How do you grip a surface where acids and bases sit side by side, with only small nonpolar patches between them? That was the problem posed by this site on trehalose 6-phosphate phosphatase from Tateyamaria, much of it built from loops. Every structure and binding effect described here was computed, and none was measured.

The target sequence was: MPKLPPCTEAAIFLDFDGTLVDLAPTPDSIHIPDTLPALLTDLQGRAGGALVLISGRAAGDLAHWLPDFSGLIVGGHGAEWRQGGTVQPRVDVAPDSLAMLRDAASAFAGTTPSILLEEKPTGLVLHYRAQPDLQDRVETFTADLSQTHTDFEAHPAKMAIEMRPRGVGKDLAMADVMALEPYAGRTPVMIGDDTTDEPAMAWAQKQGGLGIKVGTGDTNARHRLPDTLAVHRLLKHWP

The starting design, a helical minibinder of 80 residues, was: MKRLVTLEAFREIYRREVGDDIRIANYVYASYLESVLTGDERRIARGFLELDRVLENLGLTREERRRVFRLLERLRRRSQ

Structure prediction before any mutation:
């Protein structure tokens, strides 16, 4: 059991899939334990509101699965925030800049049915998974695109390249949240199970807080929990 | 014993059960292949989480996405 900061001194960041709920064979078949909503509400109250869900899922999708959760949800790997009934992009991107980026990408994707354009609220992804030998072509295009659309960066993903605004990522979103009330001045604690959580866990530790890895696998987190049940026990008994 | 569904057959099944966008059918087919060819259930589950997010951003409704995953589960079992 890691030594936790008291809930009145902690800013608690929780991943969802594989951390709060078990991974399921398909995304729509996850099981929400009956006790989980009350567990989160109780901890959020004891923590003075300093409890954040942070996930790759869309923020609205998380709200669908946890309709009674009233705290901050950071979805899309940091790109969007939801609190209350409103989802808003976290990064202030000029609408004209995004439209120009999308027009260029749409024209490029239209050159072949093997490239799939995914539009996101503040960026886009060009997928070449259907024809992997297009990698160099997509990389060349997105490198050129980032030079002419300087508000955006090209980020490699699995058989895809994402054009996203500068400053998007779970670690960067965590840093932005930690600048706001009621999180400011608290000790950050990041709990996650996947490689996409590693930058946020490392960031928390650099700030003097804790990274807690759930499950097996290599990690930069200094602490580990075996499974989602252990996570629920930690949250329930948070000092 | 792996019997892979061909891309042509998959596109026809996809069209009947989900929709007629060939770019999306091609993308989902790549997910089907990966799900059959990898032996790691955690990796498959993670891949399907990502597929669900992509399909949502492409405008598929929750029911359409459920059809995709039922199709994928069925074809995976038949390919084993």

Binder helix 2 lay against the target's P113, L116 and R129. Helix 3 ran from the target's acidic D17, D193 and D194 toward its E118, and helix 4 met the target loop around P27. A script chose the substitutions, and each variant was built on, and compared with, the running best.

## Variant 1: A30D and S31Q

Introduced into the binder, A30D and S31Q left predicted affinity about the same. On helix 2, the new aspartate rested against target R129 as the alanine had, while the glutamine gave up serine's hydrogen bond to that arginine and merely brushed it. Binder R23 and Y27 also lost hydrogen bonds. Notice that placing an acid beside an arginine did not produce a salt bridge. The starting design remained the running best.

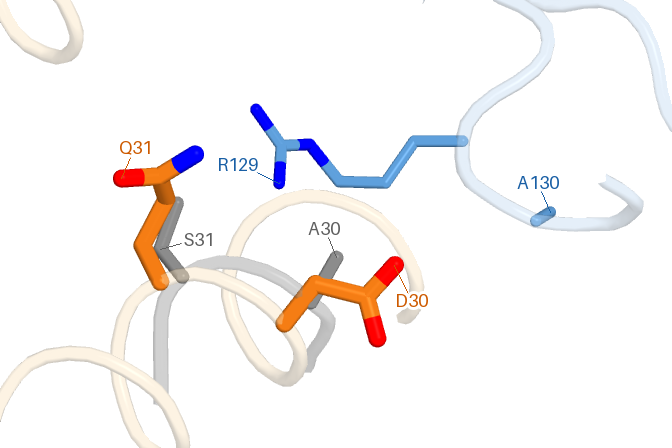
A30D and S31Q beside target R129 and A130, with old side chains in gray, new ones in orange and target residues in blue. Here and below, any dashes link polar atoms that lie close in one sampled model; a bond that most other predictions lack is treated as absent in the text.

## Variant 2: R23L and V54Y

Introducing R23L and V54Y lowered the binder's predicted affinity. R23, on helix 2, had hydrogen-bonded to the target backbone at A109, T112 and I115. A leucine side chain cannot do that, and it settled against target L116. On helix 3, tyrosine made only glancing contact with target E118, where valine had sat snugly. Either change could have been responsible, and both were dropped.

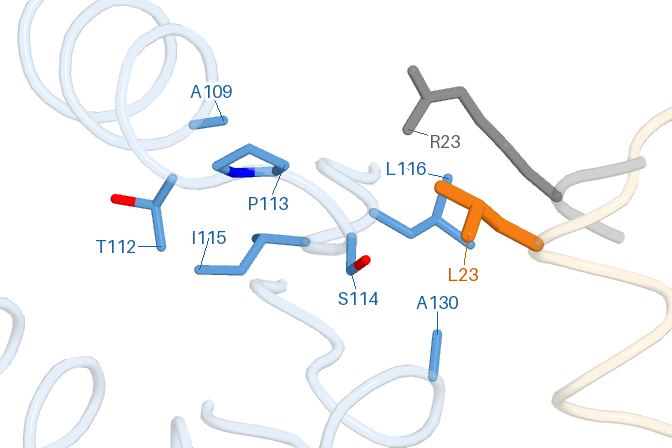
R23L beside target A109 and the stretch from T112 to L116.

## Variant 3: F48W and R53Q

For F48W and R53Q, both on helix 3, the predicted consequence was a gain in binding. Tryptophan lay against target T26, whereas phenylalanine had met P27. Binder R53 had formed a salt bridge with target E118, but close to the target's positive K120; glutamine touched this region only lightly. Relief of that repulsion may have outweighed the lost bridge, though the pair shared the credit. Both were carried forward.

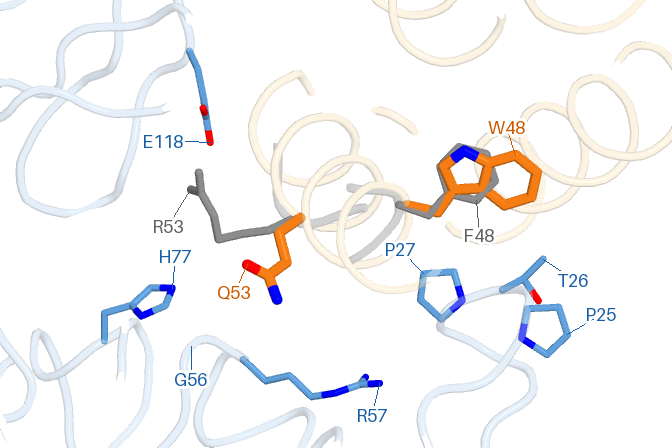
F48W and R53Q with target T26, P27, R57 and E118.

## Variant 4: E34R and Q53R

Together, E34R and Q53R severely compromised predicted affinity. E34, on helix 2, had bridged to target R129 and K158, and reversing its charge abolished that pairing. Arginine at binder position 53 recovered both its bridge to target E118 and its uneasy closeness to K120. Each substitution put a positive charge near another, a plausible cause of the loss. Neither was kept.

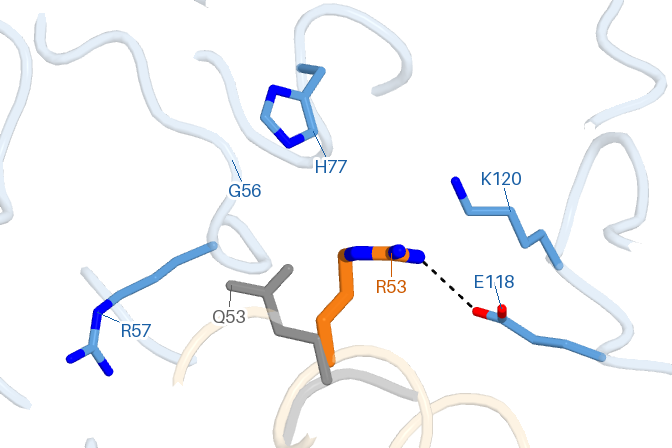
Q53R near target H77, E118 and K120.

## Variant 5: L58V

Introducing L58V raised the binder's predicted affinity, and here we could credit a single substitution. Yet valine, on helix 3, met the same target residues as leucine, L116 and E118. Elsewhere, binder N26 gained a hydrogen bond to the backbone of target P113, while binder R23 lost its bonds to P113 and I115. Perhaps the shorter side chain let the helices settle differently, but the contacts gave no clear explanation. This became the running best.

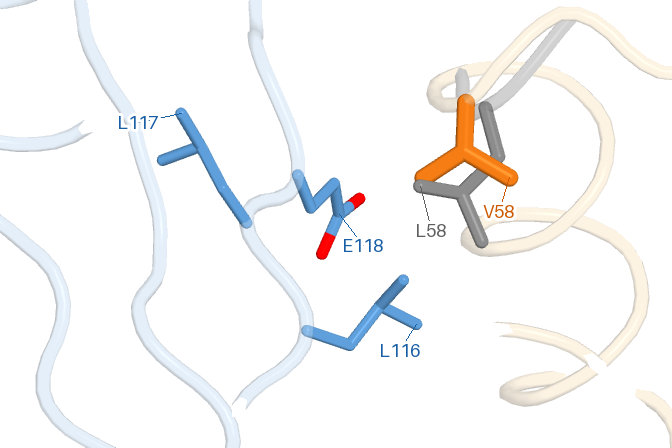
L58V against target L116, L117 and E118.

## Variant 6: L49Y and Q53H

The computed result of L49Y and Q53H was a loss in binding. On helix 3, tyrosine kept leucine's contacts with target D17 and P27 and added hydrogen bonds to target D17 and R57, while histidine only grazed E118. Meanwhile, binder R42 and W48 lost their packing against target L23 and T26. Extra hydrogen bonds were evidently no guarantee of progress, and the pair was discarded.

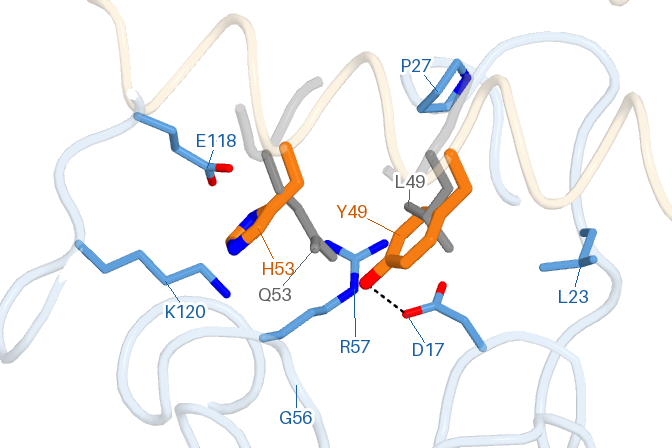
L49Y and Q53H among target D17, P27, R57 and E118.

## Variant 7: N57R

Introduced alone, N57R weakened predicted affinity. The binder's asparagine, on helix 3, had hydrogen-bonded to target E118. Arginine lost that bond and lay along target E118 and K120 without forming a salt bridge. A short, neutral partner seemed to suit this glutamate better, perhaps because of the lysine next to it. The asparagine stayed.

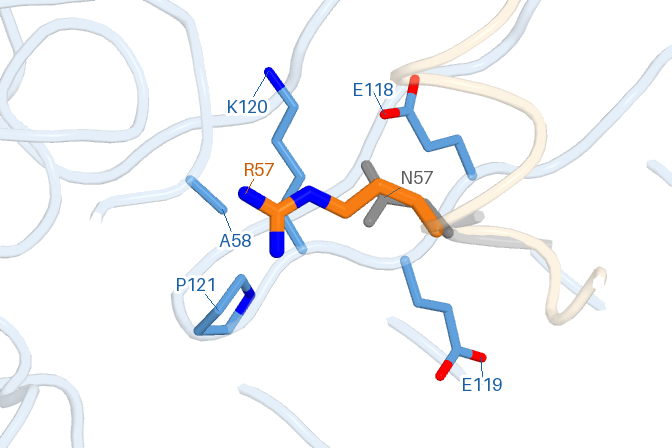
N57R beside target E118, E119 and K120.

## Variant 8: N26L and W48S

Introducing N26L and W48S kept modelled affinity roughly level. On helix 2, leucine replaced a hydrogen bond to the backbone of target P113 with nonpolar contact. On helix 3, serine made the opposite trade, giving up tryptophan's contact with target T26 for a hydrogen bond to the backbone of P25. Both positions may have been tolerant, or the effects may have cancelled. The running best was unchanged.

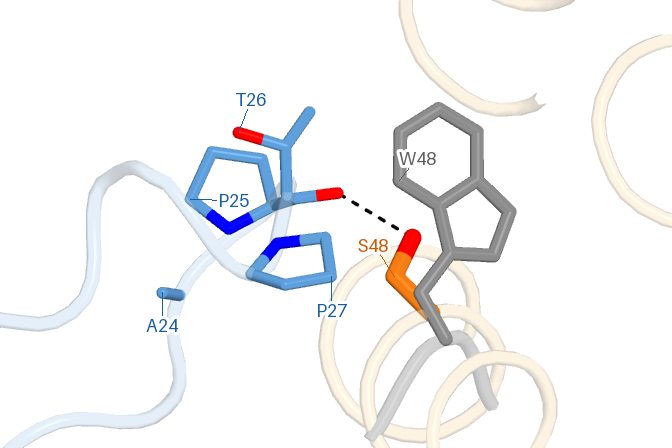
W48S beside target A24 through P27.

## Variant 9: R23Q and S35D

R23Q and S35D, both on helix 2, made no appreciable difference to predicted binding. In the running best, R23 simply leaned on target P113. Glutamine kept that contact and hydrogen-bonded to the target backbone at A109, T112 and I115, so those bonds needed no positive charge. Position 35 had no lasting contact either way, and binder S31 lost its bond to target R129. Neither substitution was retained.

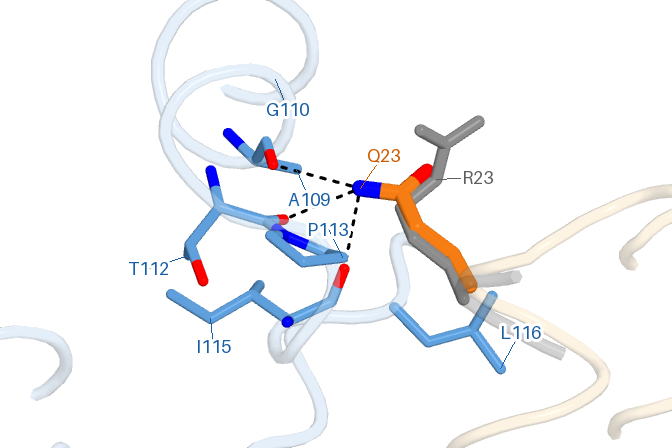
R23Q with target A109, T112, P113 and I115.

## Variant 10: V54Y and N57Y

Placed in helix 3, V54Y and N57Y gave a much poorer predicted affinity. Valine had nestled against target E118 and H127, and asparagine had hydrogen-bonded to E118. The variant could not be positioned reliably on the target, so its contacts were unknown. Two aromatic rings may simply have been too bulky here. The pair was set aside.

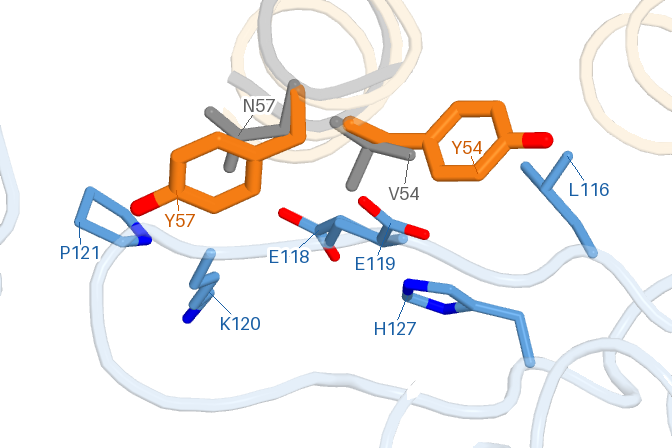
V54Y and N57Y, overlaid on the earlier design's pose, near target E118, K120 and H127.

## Variant 11: A45L and R46Y

Introducing A45L and R46Y into helix 3 reduced expected affinity. R46 had formed salt bridges with target D193 and D194 and a hydrogen bond to the backbone of D17. Tyrosine stayed in contact and hydrogen-bonded to D193, but offered no charge. Leucine extended alanine's contact with target L23 to P25. The lost charge pairing was the likelier cause, and neither change went forward.

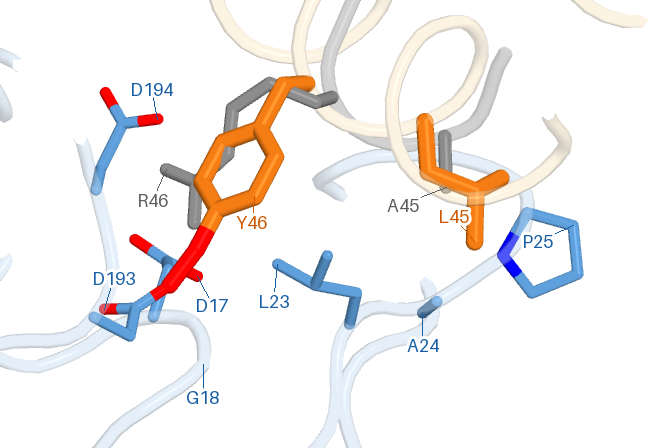
A45L and R46Y with target D17, L23, P25, D193 and D194.

## Variant 12: A30G and E56R

For A30G and E56R, the modelled consequence was a gain in binding. Glycine on helix 2 had less contact with target R129 than alanine, but a backbone hydrogen bond appeared between binder Y27 and R129. On helix 3, E56 had lacked a stable partner, whereas arginine reached target A58. Replacing an acid with a base near target D61 may also have helped, although neither substitution was tested alone. Both joined the running best.

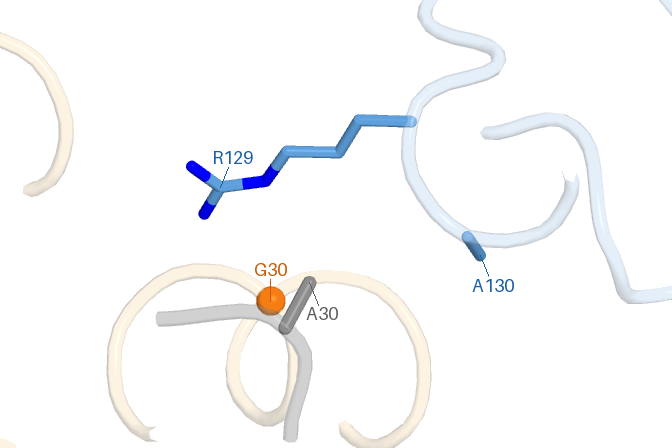
A30G beside target R129 and A130.

## Variant 13: R46H and V54K

Introduced into helix 3, R46H and V54K left predicted affinity badly compromised. Histidine, like tyrosine before it, hydrogen-bonded to target D193 but lost arginine's salt bridges. Lysine lay against target E118 and H127 without forming a bridge of its own. Removing a paired charge while adding an unpaired one probably accounted for the drop. Both were abandoned.

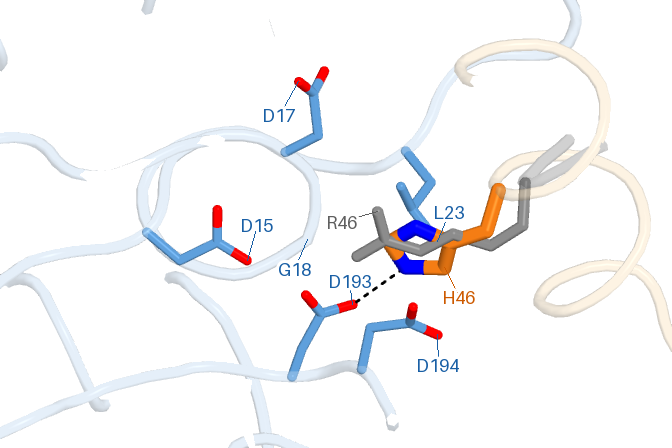
R46H among target D17, L23, D193 and D194.

## Variant 14: Q53K and R66E

Introducing Q53K and R66E sharply lowered computed affinity. By now, binder Q53 rested against target R57 and hydrogen-bonded to the backbone of A58; lysine lost these contacts. On helix 4, R66 had lightly touched target D28, while glutamate found no steady partner. Both new charges may have been repelled, the lysine by target R57 and the glutamate by D28. The running best stood.

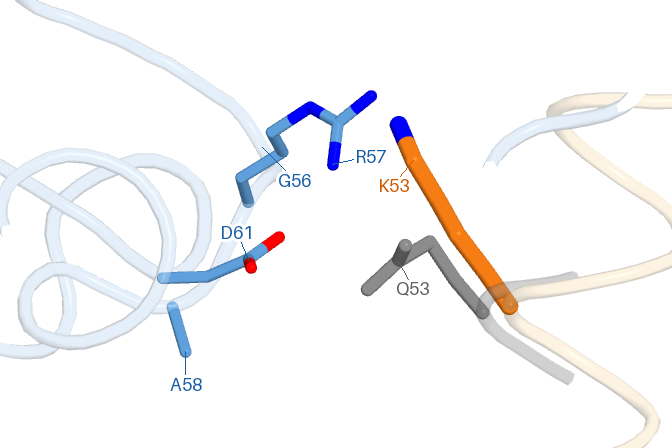
Q53K near target G56, R57, A58 and D61.

## Variant 15: S31L and G47E

S31L and G47E brought a predicted gain in binding. On helix 2, leucine replaced serine's hydrogen bond to target R129 with packing, a reminder that arginine also has a hydrocarbon stem. The backbone bond between binder Y27 and R129 disappeared too. On helix 3, glutamate came just within reach of target K158, where glycine had made no lasting contact. Nonpolar contact, charge attraction or a steadier helix could each have contributed, and both substitutions were kept.

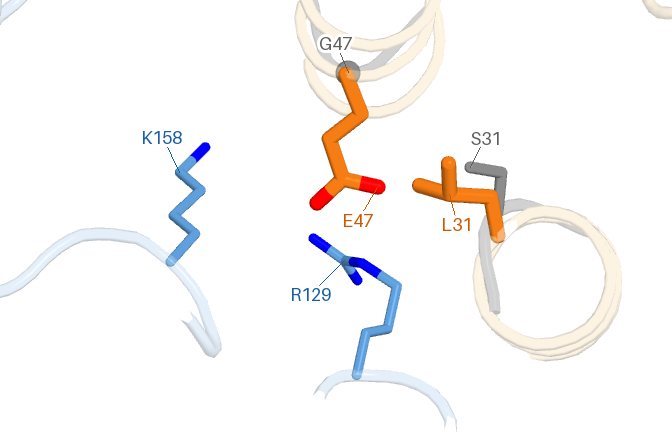
S31L and G47E with target R129 and K158.

## What this target wanted

The best design overall was variant 15: MKRLVTLEAFREIYRREVGDDIRIANYVYGLYLESVLTGDERRIAREWLELDQVLRNVGLTREERRRVFRLLERLRRRSQ

It carried A30G, S31L, G47E, F48W, R53Q, E56R and L58V, and was predicted to bind far better than the starting design. Its interface was modelled with confidence and included a salt bridge from binder R56 to target D61.

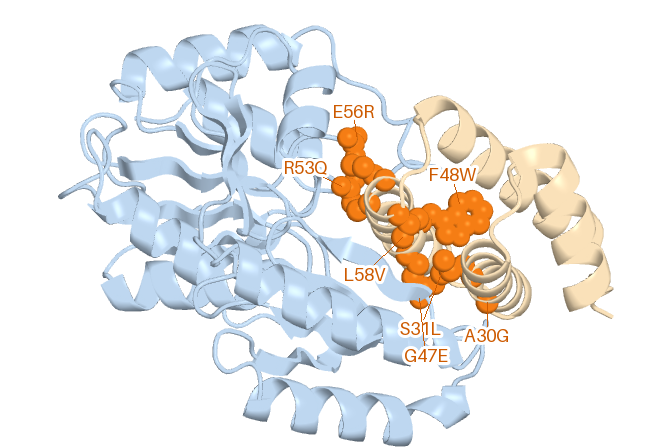
The whole final complex, with the target in pale blue, the binder in pale orange and side chains that differ from the start as orange spheres.

So what should we take away? The predictions favored charge matched to each local patch: binder R42 and R46 at the acidic loop holding target D193 and D194, E34 at target R129, R56 near target D61, and R66 near target D28. Most of that evidence came from paired substitutions, so the individual roles remained inferences.

Where the target mixed its charges, around E118 and K120, the predictions favored neutral binder residues: amides at 53 and 57, and compact valines at 54 and 58. Single substitutions supported this at 57 and 58. Nonpolar contact completed the interface, with binder Y27 and L31 against target R129, and W48, L49 and F69 along target T26 and P27. Binder positions 23, 26 and 48 appeared to allow some alternatives.

The changes to avoid, as far as the predictions went, were removing the arginine at 46, reversing the charge at 34 or 66, placing tyrosine at 49, 54 or 57, and putting a positive side chain at 53, 54 or 57.